# An antibody Fv against an aspartate aminotransferase family protein

The target, an aspartate aminotransferase family protein from Actinomycetota, possibly a single domain of it: MEQTLAVAAGAEEAIGRLDYVEMVRPRQLSVVTFRRIGWTPQEYQEWSESLLRAHFAFVTPTRHGEETVARFAIVNPRTTREDIVAILETMA

The starting Fv, heavy and light variable domains: VH: QVQLVESGGGVVQPGRSLRLSCAASGFTFSDYHMHWVRQTPDRGLEWVAIILASGRFQFYADSVKGRFTISRDNYKNTLYLQMNSLRAEDTAVYFCARLNIHRKNEPYENYWGQGTLVTVSS VL: DIQMTQSPSTLSASVGDRVTITCRASQSVTDFLAWYQQKPGKAPKLLIYKASNLYTGVPSRFSGSGSGTEFTLTISGLQPDDFVTYYCLQYNRPYTFGQGTKVEIK

The predicted pose of the binder on its target:
Amino acid sequence: MEQTLAVAAGAEEAIGRLDYVEMVRPRQLSVVTFRRIGWTPQEYQEWSESLLRAHFAFVTPTRHGEETVARFAIVNPRTTREDIVAILETMA
Amino acid sequence: QVQLVESGGGVVQPGRSLRLSCAASGFTFSDYHMHWVRQTPDRGLEWVAIILASGRFQFYADSVKGRFTISRDNYKNTLYLQMNSLRAEDTAVYFCARLNIHRKNEPYENYWGQGTLVTVSS
Amino acid sequence: DIQMTQSPSTLSASVGDRVTITCRASQSVTDFLAWYQQKPGKAPKLLIYKASNLYTGVPSRFSGSGSGTEFTLTISGLQPDDFVTYYCLQYNRPYTFGQGTKVEIK
Repeated sequence: MEQTLAVAAGAEEAIGRLDYVEMVRPRQLSVVTFRRIGWTPQEYQEWSESLLRAHFAFVTPTRHGEETVARFAIVNPRTTREDIVAILETMA
Repeated sequence: QVQLVESGGGVVQPGRSLRLSCAASGFTFSDYHMHWVRQTPDRGLEWVAIILASGRFQFYADSVKGRFTISRDNYKNTLYLQMNSLRAEDTAVYFCARLNIHRKNEPYENYWGQGTLVTVSS
Repeated sequence: DIQMTQSPSTLSASVGDRVTITCRASQSVTDFLAWYQQKPGKAPKLLIYKASNLYTGVPSRFSGSGSGTEFTLTISGLQPDDFVTYYCLQYNRPYTFGQGTKVEIK
């Protein structure tokens, strides 16, 4: 549990360094809600499908009000910072 | 000092294959996405492909999708482009590049190699 | 792929002139649009990023504007070194260069 919180904090930090993603709200424990700037729901859908083919099930599109956004739910202790960085890189 | 050096260019017949290499030095290669970009006098610059820092994900221009494969060896600090089913329109100077434009602050400095010429002719 | 249409292909001007170069995207690229300068035999150099941000070391006579699908590069007071080729680059999805604009001395 402490390791999943550390990975989630690292995800928040990584998002802060990138110009194409931003936090939607402050991190809530191991849940990181963020957006890819300018993406439509279709773009999230296509991206999500490519990630499922690559076996990254811990990240999903979700809703924040009327907007489609992205969410890391880091509950698996085997999820690494490298996994997070790789996913963020696919959204560039 | 950042250095990118392409090699493997040459003259080949249509339908044949060629593999380009790019040797990188002067930076932590595994931290950066890497690109291939090609250039001709009549079409100018054309982006070809990107491979992400980890090597797990790649993206291609529509014009080369299915024929070209970008890869990297992060241990050897080397970027590759495997070009299959070459066509006359693939004739160009091919550049290895570190672009890394997506950043919260100002982009890191872009670096380009000297280029290697690929000529596809019968 | 997002298509980038750059105009004009060639532009004739004199030292001191103000010129504009445009790029039009086939779909929105938000503000992920860069401008590059390329001198003959040299690698391209980044001038403008995020549509309007001047890269460090680039003279203030260069400026960029636009968002979505239409973008301009403006050079106010052309200098001798500016008579070279310029490219736009969309980097929203994933990357597409415009075909370039050669700025020539009149």

Residues are numbered sequentially along each chain, without an antibody numbering scheme. The target site included helical stretches around Glu43–Ala54 and Glu82–Thr90, the strand residue Arg36, and loop residues such as Asp19, Tyr20, Trp39 and Phe56. All structures and binding effects here came from calculation, and none from experiment. The starting Fv, which served as the first lead, could not be placed reliably on the target.

## CDR-H2 and CDR-L3

Design 1 combined heavy p.Leu52Ile in CDR-H2 with light p.Arg93Trp in CDR-L3, and came out behind in the prediction. Neither it nor the starting Fv had a trustworthy docked position, so contacts could not explain the difference.

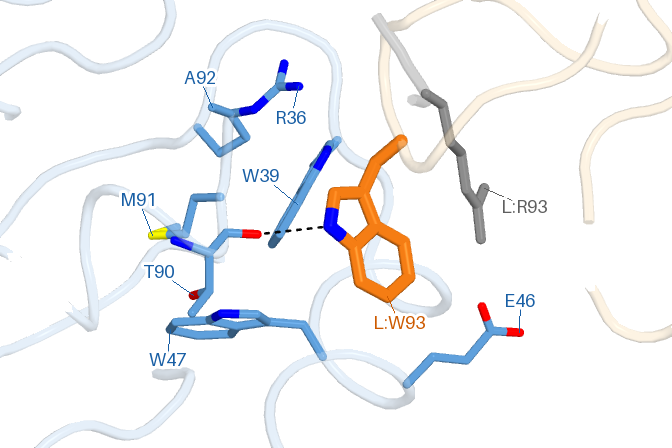
Light p.Arg93Trp with target Trp39, Glu46 and Trp47, showing the old side chain in gray, the new in orange and target residues in blue. Dashes in these pictures mark polar contacts in a single prediction; the text follows the consensus of the predictions, so the two can differ.

Design 2 paired heavy p.Leu52Ile with light p.Pro94Arg, and was predicted to be strongly beneficial. The Fv now had a defined position, with heavy Ile52 against target Ala86, Glu89 and Thr90, a helix face suited to a compact hydrophobic group. Light Arg94 made no lasting target contact, although removing a proline may have reshaped its loop. The credit could not be divided, and both mutations entered the current lead.

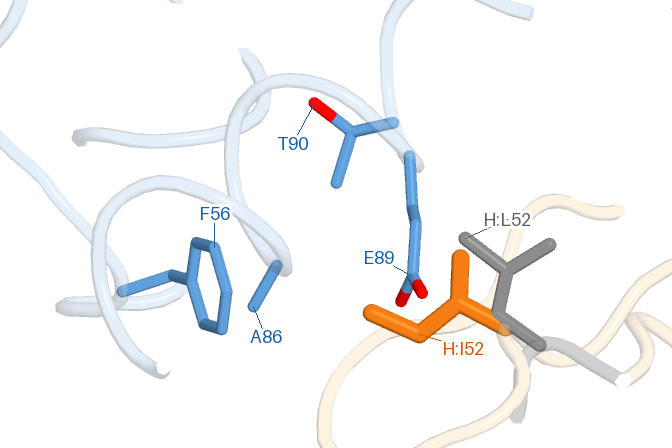
Heavy p.Leu52Ile with target Phe56, Ala86, Glu89 and Thr90.

Heavy p.Ser54Asn and p.Phe57Leu, in design 3, were expected to hurt badly. Heavy Ser54 had only grazed target Ala86 and Glu89, whereas the heavy Phe57 ring had covered target Leu51, Ala54, Phe56 and Thr90. The mutant could no longer be docked reliably, and either change might have been responsible.

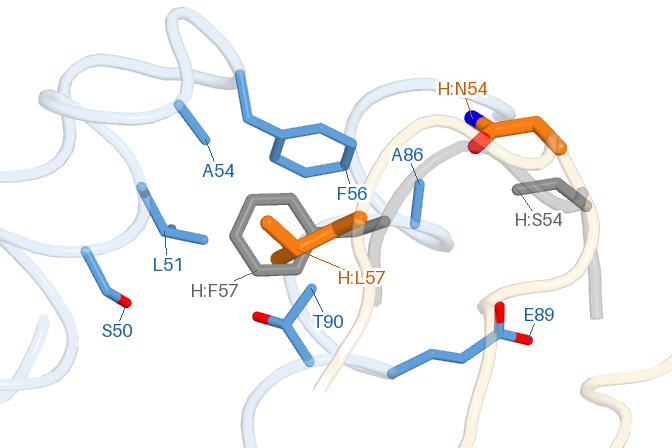
Heavy p.Phe57Leu and p.Ser54Asn with target Leu51, Ala54, Phe56, Ala86, Glu89 and Thr90.

Design 4, carrying heavy p.Ile52Ser and p.Arg56Val, fell far behind in the prediction. Its placement also became uncertain. Serine offered little to replace the isoleucine's hydrophobic contact, and valine could not reproduce the heavy Arg56 salt bridge to target Asp83. Both losses plausibly mattered.

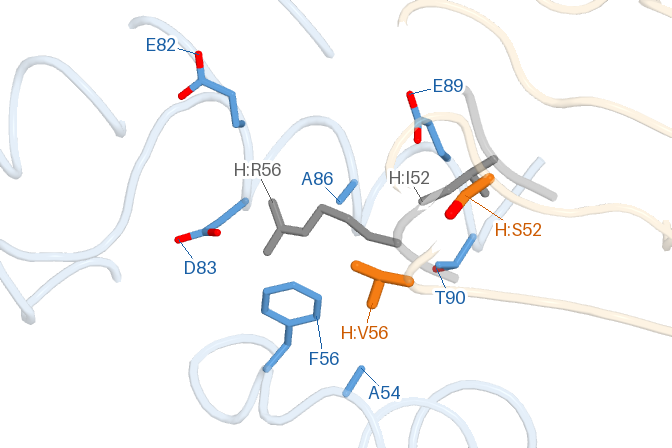
Heavy p.Ile52Ser and p.Arg56Val with target Phe56, Asp83, Ala86, Glu89 and Thr90.

In design 5, light p.Arg93Trp alone was expected to help greatly. The arginine had lain along target Glu43 and Glu46, forming a salt bridge with the latter. Tryptophan gave up that charge pair but kept touching both glutamates and also reached target Trp39 and Trp47. Aromatic packing apparently outweighed the ionic bond. This mutation had been part of the setback in design 1, which suggested that its value depended on light Arg94 next door. It joined the current lead.

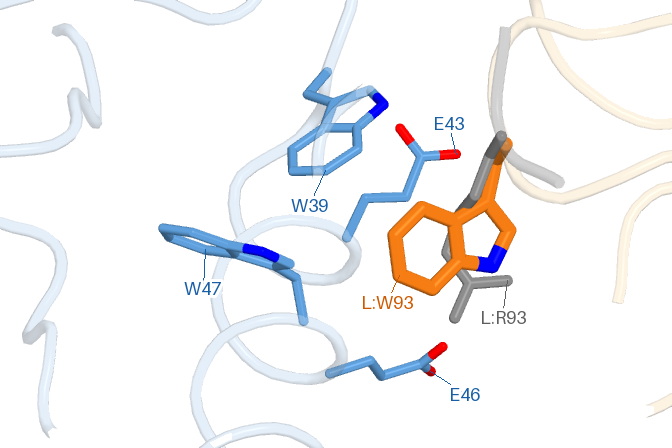
Light p.Arg93Trp with target Trp39, Glu43, Glu46 and Trp47.

## Heavy and light contacts around the helices and loops

Design 6 introduced heavy p.His33Asn, in CDR-H1, and heavy p.Phe57Ile, a pair predicted to be neutral. Where the histidine had rested on target Glu89, asparagine hydrogen-bonded to its backbone. Isoleucine retained target Leu51, Ala54 and Phe56 but lost Ser50 and Thr90. Gains and losses may have cancelled, and the current lead stayed unchanged.

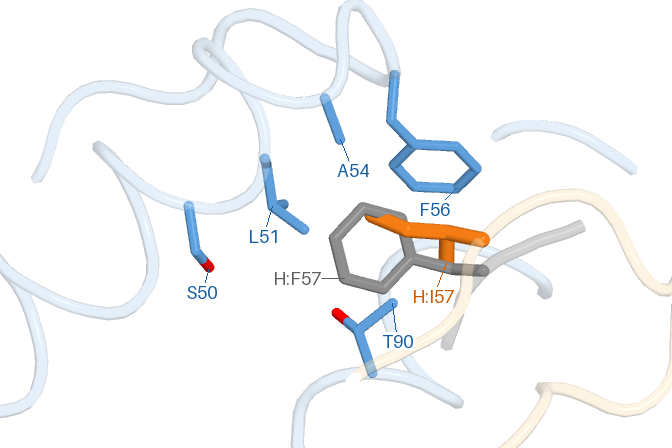
Heavy p.Phe57Ile with target Ser50, Leu51, Ala54, Phe56 and Thr90.

Light p.Phe32Leu in CDR-L1, design 7, was predicted to be deleterious. The ring had leaned on target Tyr20 and Ile37, while leucine merely brushed Arg36. Leucine seemed a poor fit for this surface, and a new hydrogen bond from light Trp93 to target Glu46 did not make up the difference.

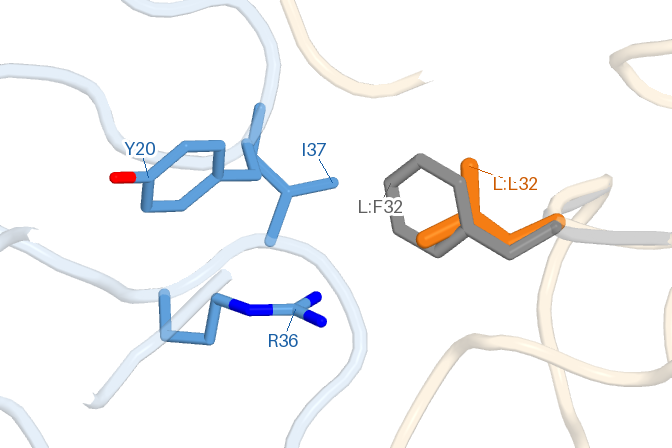
Light p.Phe32Leu with target Tyr20, Arg36 and Ile37.

With heavy p.Arg56Trp and light p.Tyr95Val, design 8 was expected to hurt severely. Heavy Arg56 had contacted target Phe56 and Ala86, hydrogen-bonded to the Glu82 backbone and paired with Asp83. Tryptophan kept only the Phe56 contact, and heavy Ile52 slipped off target Ala86. Light Tyr95 had scarcely reached target Ala92, and valine made no persistent contact. The lost arginine was the more visible cause, though a structural role for the tyrosine remained possible.

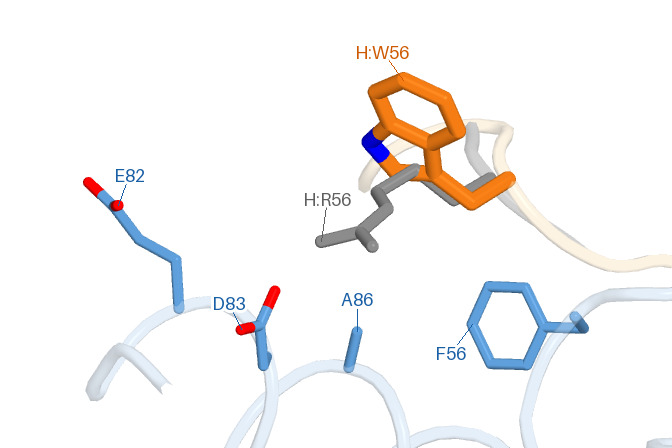
Heavy p.Arg56Trp with target Phe56, Glu82, Asp83 and Ala86.

Design 9, light p.Thr30Val, came out level in the prediction and was not retained. Threonine had sat against target Gly38, and the similarly shaped valine touched it only faintly. Neither the hydroxyl nor close packing seemed important at this CDR-L1 position.

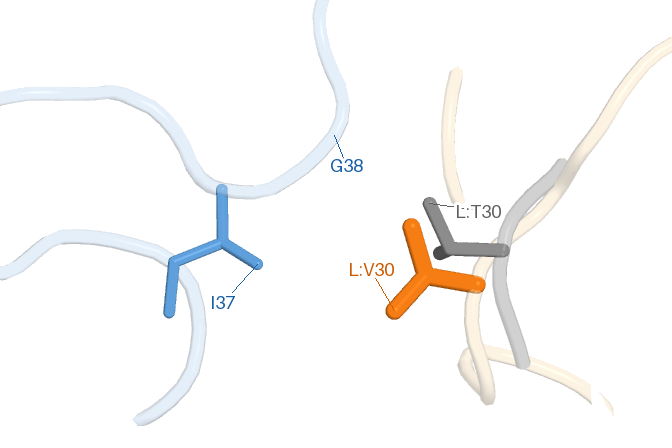
Light p.Thr30Val with target Ile37 and Gly38.

## CDR-H3 and the Asp19 loop

Heavy p.Ile101Ser and p.His102Arg put design 10 ahead in the prediction. Neither residue at heavy 101 engaged the target steadily. Heavy His102 had touched target Tyr20 and formed a backbone-to-backbone hydrogen bond with Asp19. Arginine preserved both and added packing and a salt bridge with Asp19, although it brought a positive charge close to target Arg36. The salt bridge was a plausible source of the gain, but the mutations were not tested separately. Both passed into the current lead.

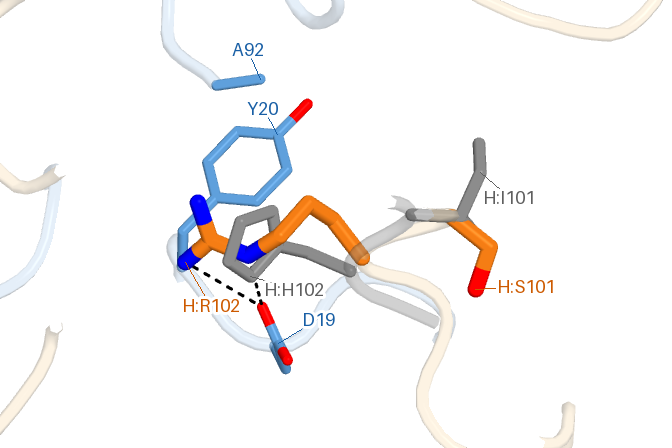
Heavy p.His102Arg and p.Ile101Ser with target Asp19 and Tyr20.

## Side chains facing the helices

Design 11 enlarged two CDR-H2 rings through heavy p.Phe57Tyr and p.Phe59Trp, and was predicted to be neutral. Tyrosine kept most of the phenylalanine's contacts, exchanging packing against target Ser50 for a hydrogen bond to its backbone. Tryptophan met target Thr90, just as heavy Phe59 had. The extra bulk apparently found little new surface, and neither mutation was kept.

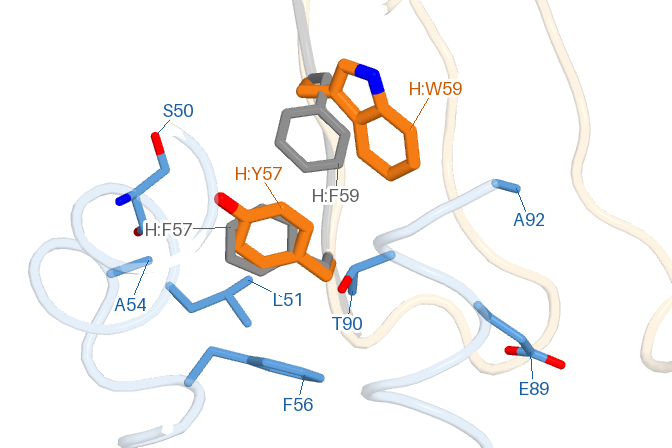
Heavy p.Phe57Tyr and p.Phe59Trp with target Ser50, Leu51, Ala54, Phe56 and Thr90.

The reversion light p.Trp93Arg, design 12, was expected to hurt. Arginine recovered the salt bridge to target Glu46 and still touched Trp39 and Glu43, but lost Trp47. The hydrogen bond from light Asn92 to the target Gly38 backbone also disappeared. As in design 5, the indole seemed to suit this patch better than a positive charge.

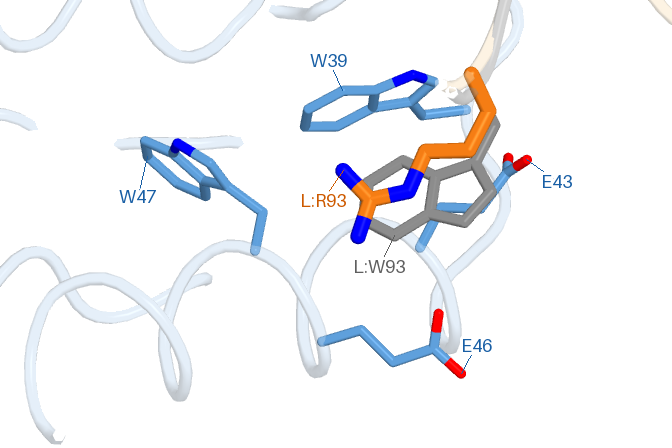
Light p.Trp93Arg with target Trp39, Glu43, Glu46 and Trp47.

Design 13, with heavy p.Ser54Asp and p.Arg56Leu, trailed the current lead in the prediction. Leucine retained target Phe56 but lost Ala86 and the Asp83 salt bridge. The aspartate made only glancing contact with target Ala86 and added negative charge near an already acidic helix. Either change could have been costly, despite new hydrogen bonds from heavy His33 to target Glu89.

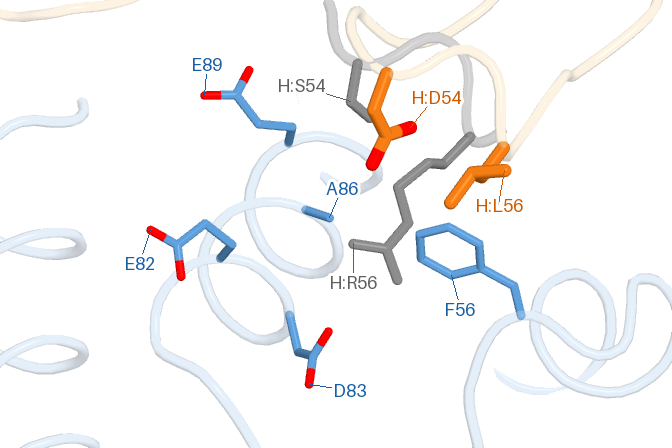
Heavy p.Arg56Leu and p.Ser54Asp with target Phe56, Asp83, Ala86 and Glu89.

## The Arg36 strand and the Thr90 helix

Light p.Phe32Asn, in design 14, was predicted to be neutral and was set aside. The ring had by now been touching target Tyr20, Arg36 and Ile37, whereas asparagine only skimmed Arg36. Leucine had lost similar contacts at a cost in design 7, so lost packing alone could not explain that result. Polarity or the altered CDR-H3 may have mattered, but the contacts did not settle it.

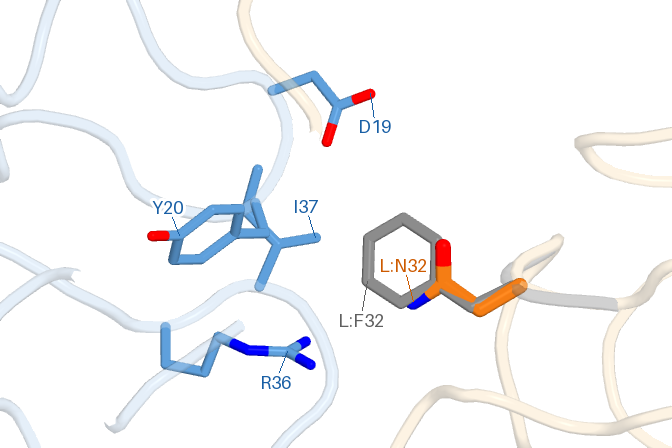
Light p.Phe32Asn with target Tyr20, Arg36 and Ile37.

Design 15 made the CDR-L3 mutation light p.Tyr91Glu and came out even in the prediction, leaving the current lead in place. Both side chains lay at the fringe of target Arg36. The glutamate formed no salt bridge, presumably because it was not positioned closely enough.

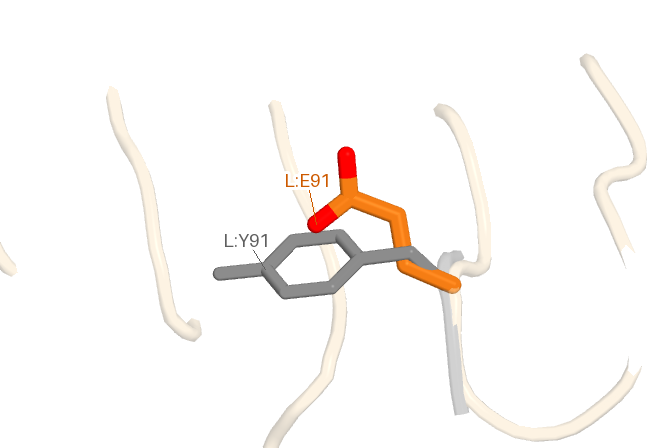
Light p.Tyr91Glu, with no target residue near enough to be drawn.

Heavy p.Ile52Val together with light p.Phe32Leu, design 16, was predicted to be strongly deleterious. Valine, one carbon shorter, kept target Glu89 but lost Ala86 and Thr90. Leucine again gave up target Tyr20 and Ile37, and light Asn92 lost its hydrogen bond to the target Gly38 backbone. The penalty exceeded that of leucine alone in design 7, hinting that the shorter heavy residue contributed, although the lead had changed in between.

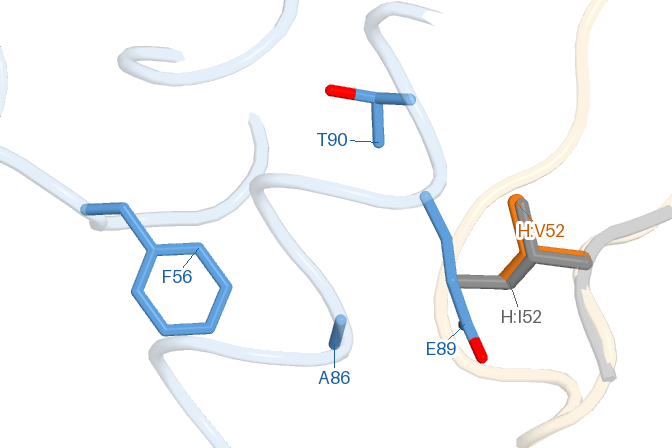
Heavy p.Ile52Val with target Phe56, Ala86, Glu89 and Thr90.

## The assembled interface

Design 10 was the best overall, far ahead of the start in the prediction and with a confidently modelled interface. It carried heavy p.Leu52Ile, p.Ile101Ser and p.His102Arg, and light p.Arg93Trp and p.Pro94Arg.

Its sequence: VH: QVQLVESGGGVVQPGRSLRLSCAASGFTFSDYHMHWVRQTPDRGLEWVAIIIASGRFQFYADSVKGRFTISRDNYKNTLYLQMNSLRAEDTAVYFCARLNSRRKNEPYENYWGQGTLVTVSS VL: DIQMTQSPSTLSASVGDRVTITCRASQSVTDFLAWYQQKPGKAPKLLIYKASNLYTGVPSRFSGSGSGTEFTLTISGLQPDDFVTYYCLQYNWRYTFGQGTKVEIK

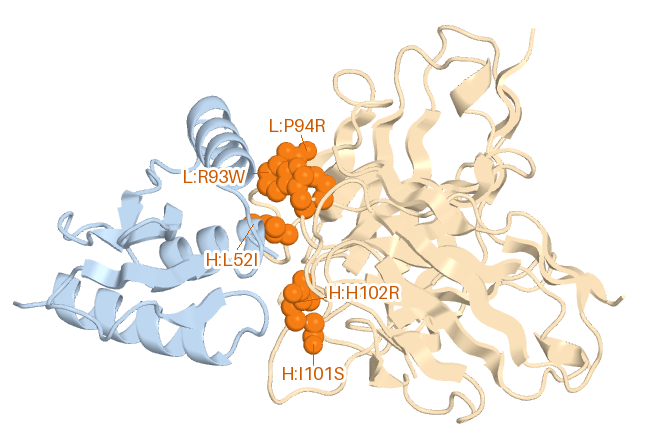
The whole final complex, with the target in pale blue, the binder in pale orange and side chains differing from the start as orange spheres.

On the target helices, the predictions favored tryptophan at light 93 against Trp39 and Trp47, isoleucine at heavy 52 against Ala86, Glu89 and Thr90, and arginine at heavy 56 paired with Asp83. Heavy 57 covered target Leu51, Ala54 and Phe56 with a hydrophobic side chain, and tyrosine or isoleucine was tolerated there within paired mutations.

On the target loops, they favored arginine at heavy 102 facing Asp19, introduced alongside heavy Ser101. Light Arg94 likewise belonged to a favored pair without a steady contact of its own. Two positions that were never varied added backbone hydrogen bonds: heavy Lys104 to target Gly16 and Arg17, and light Asn92 to target Arg36, Gly38 and Trp39.

The predictions argued against leucine at light 32 and, with the light 94 arginine present, against arginine at light 93. Every design that shrank heavy 52, removed the charge at heavy 56 or replaced heavy Ser54 also fell behind, though always with a second mutation. The changes tried at light 30 and 91 offered no predicted advantage.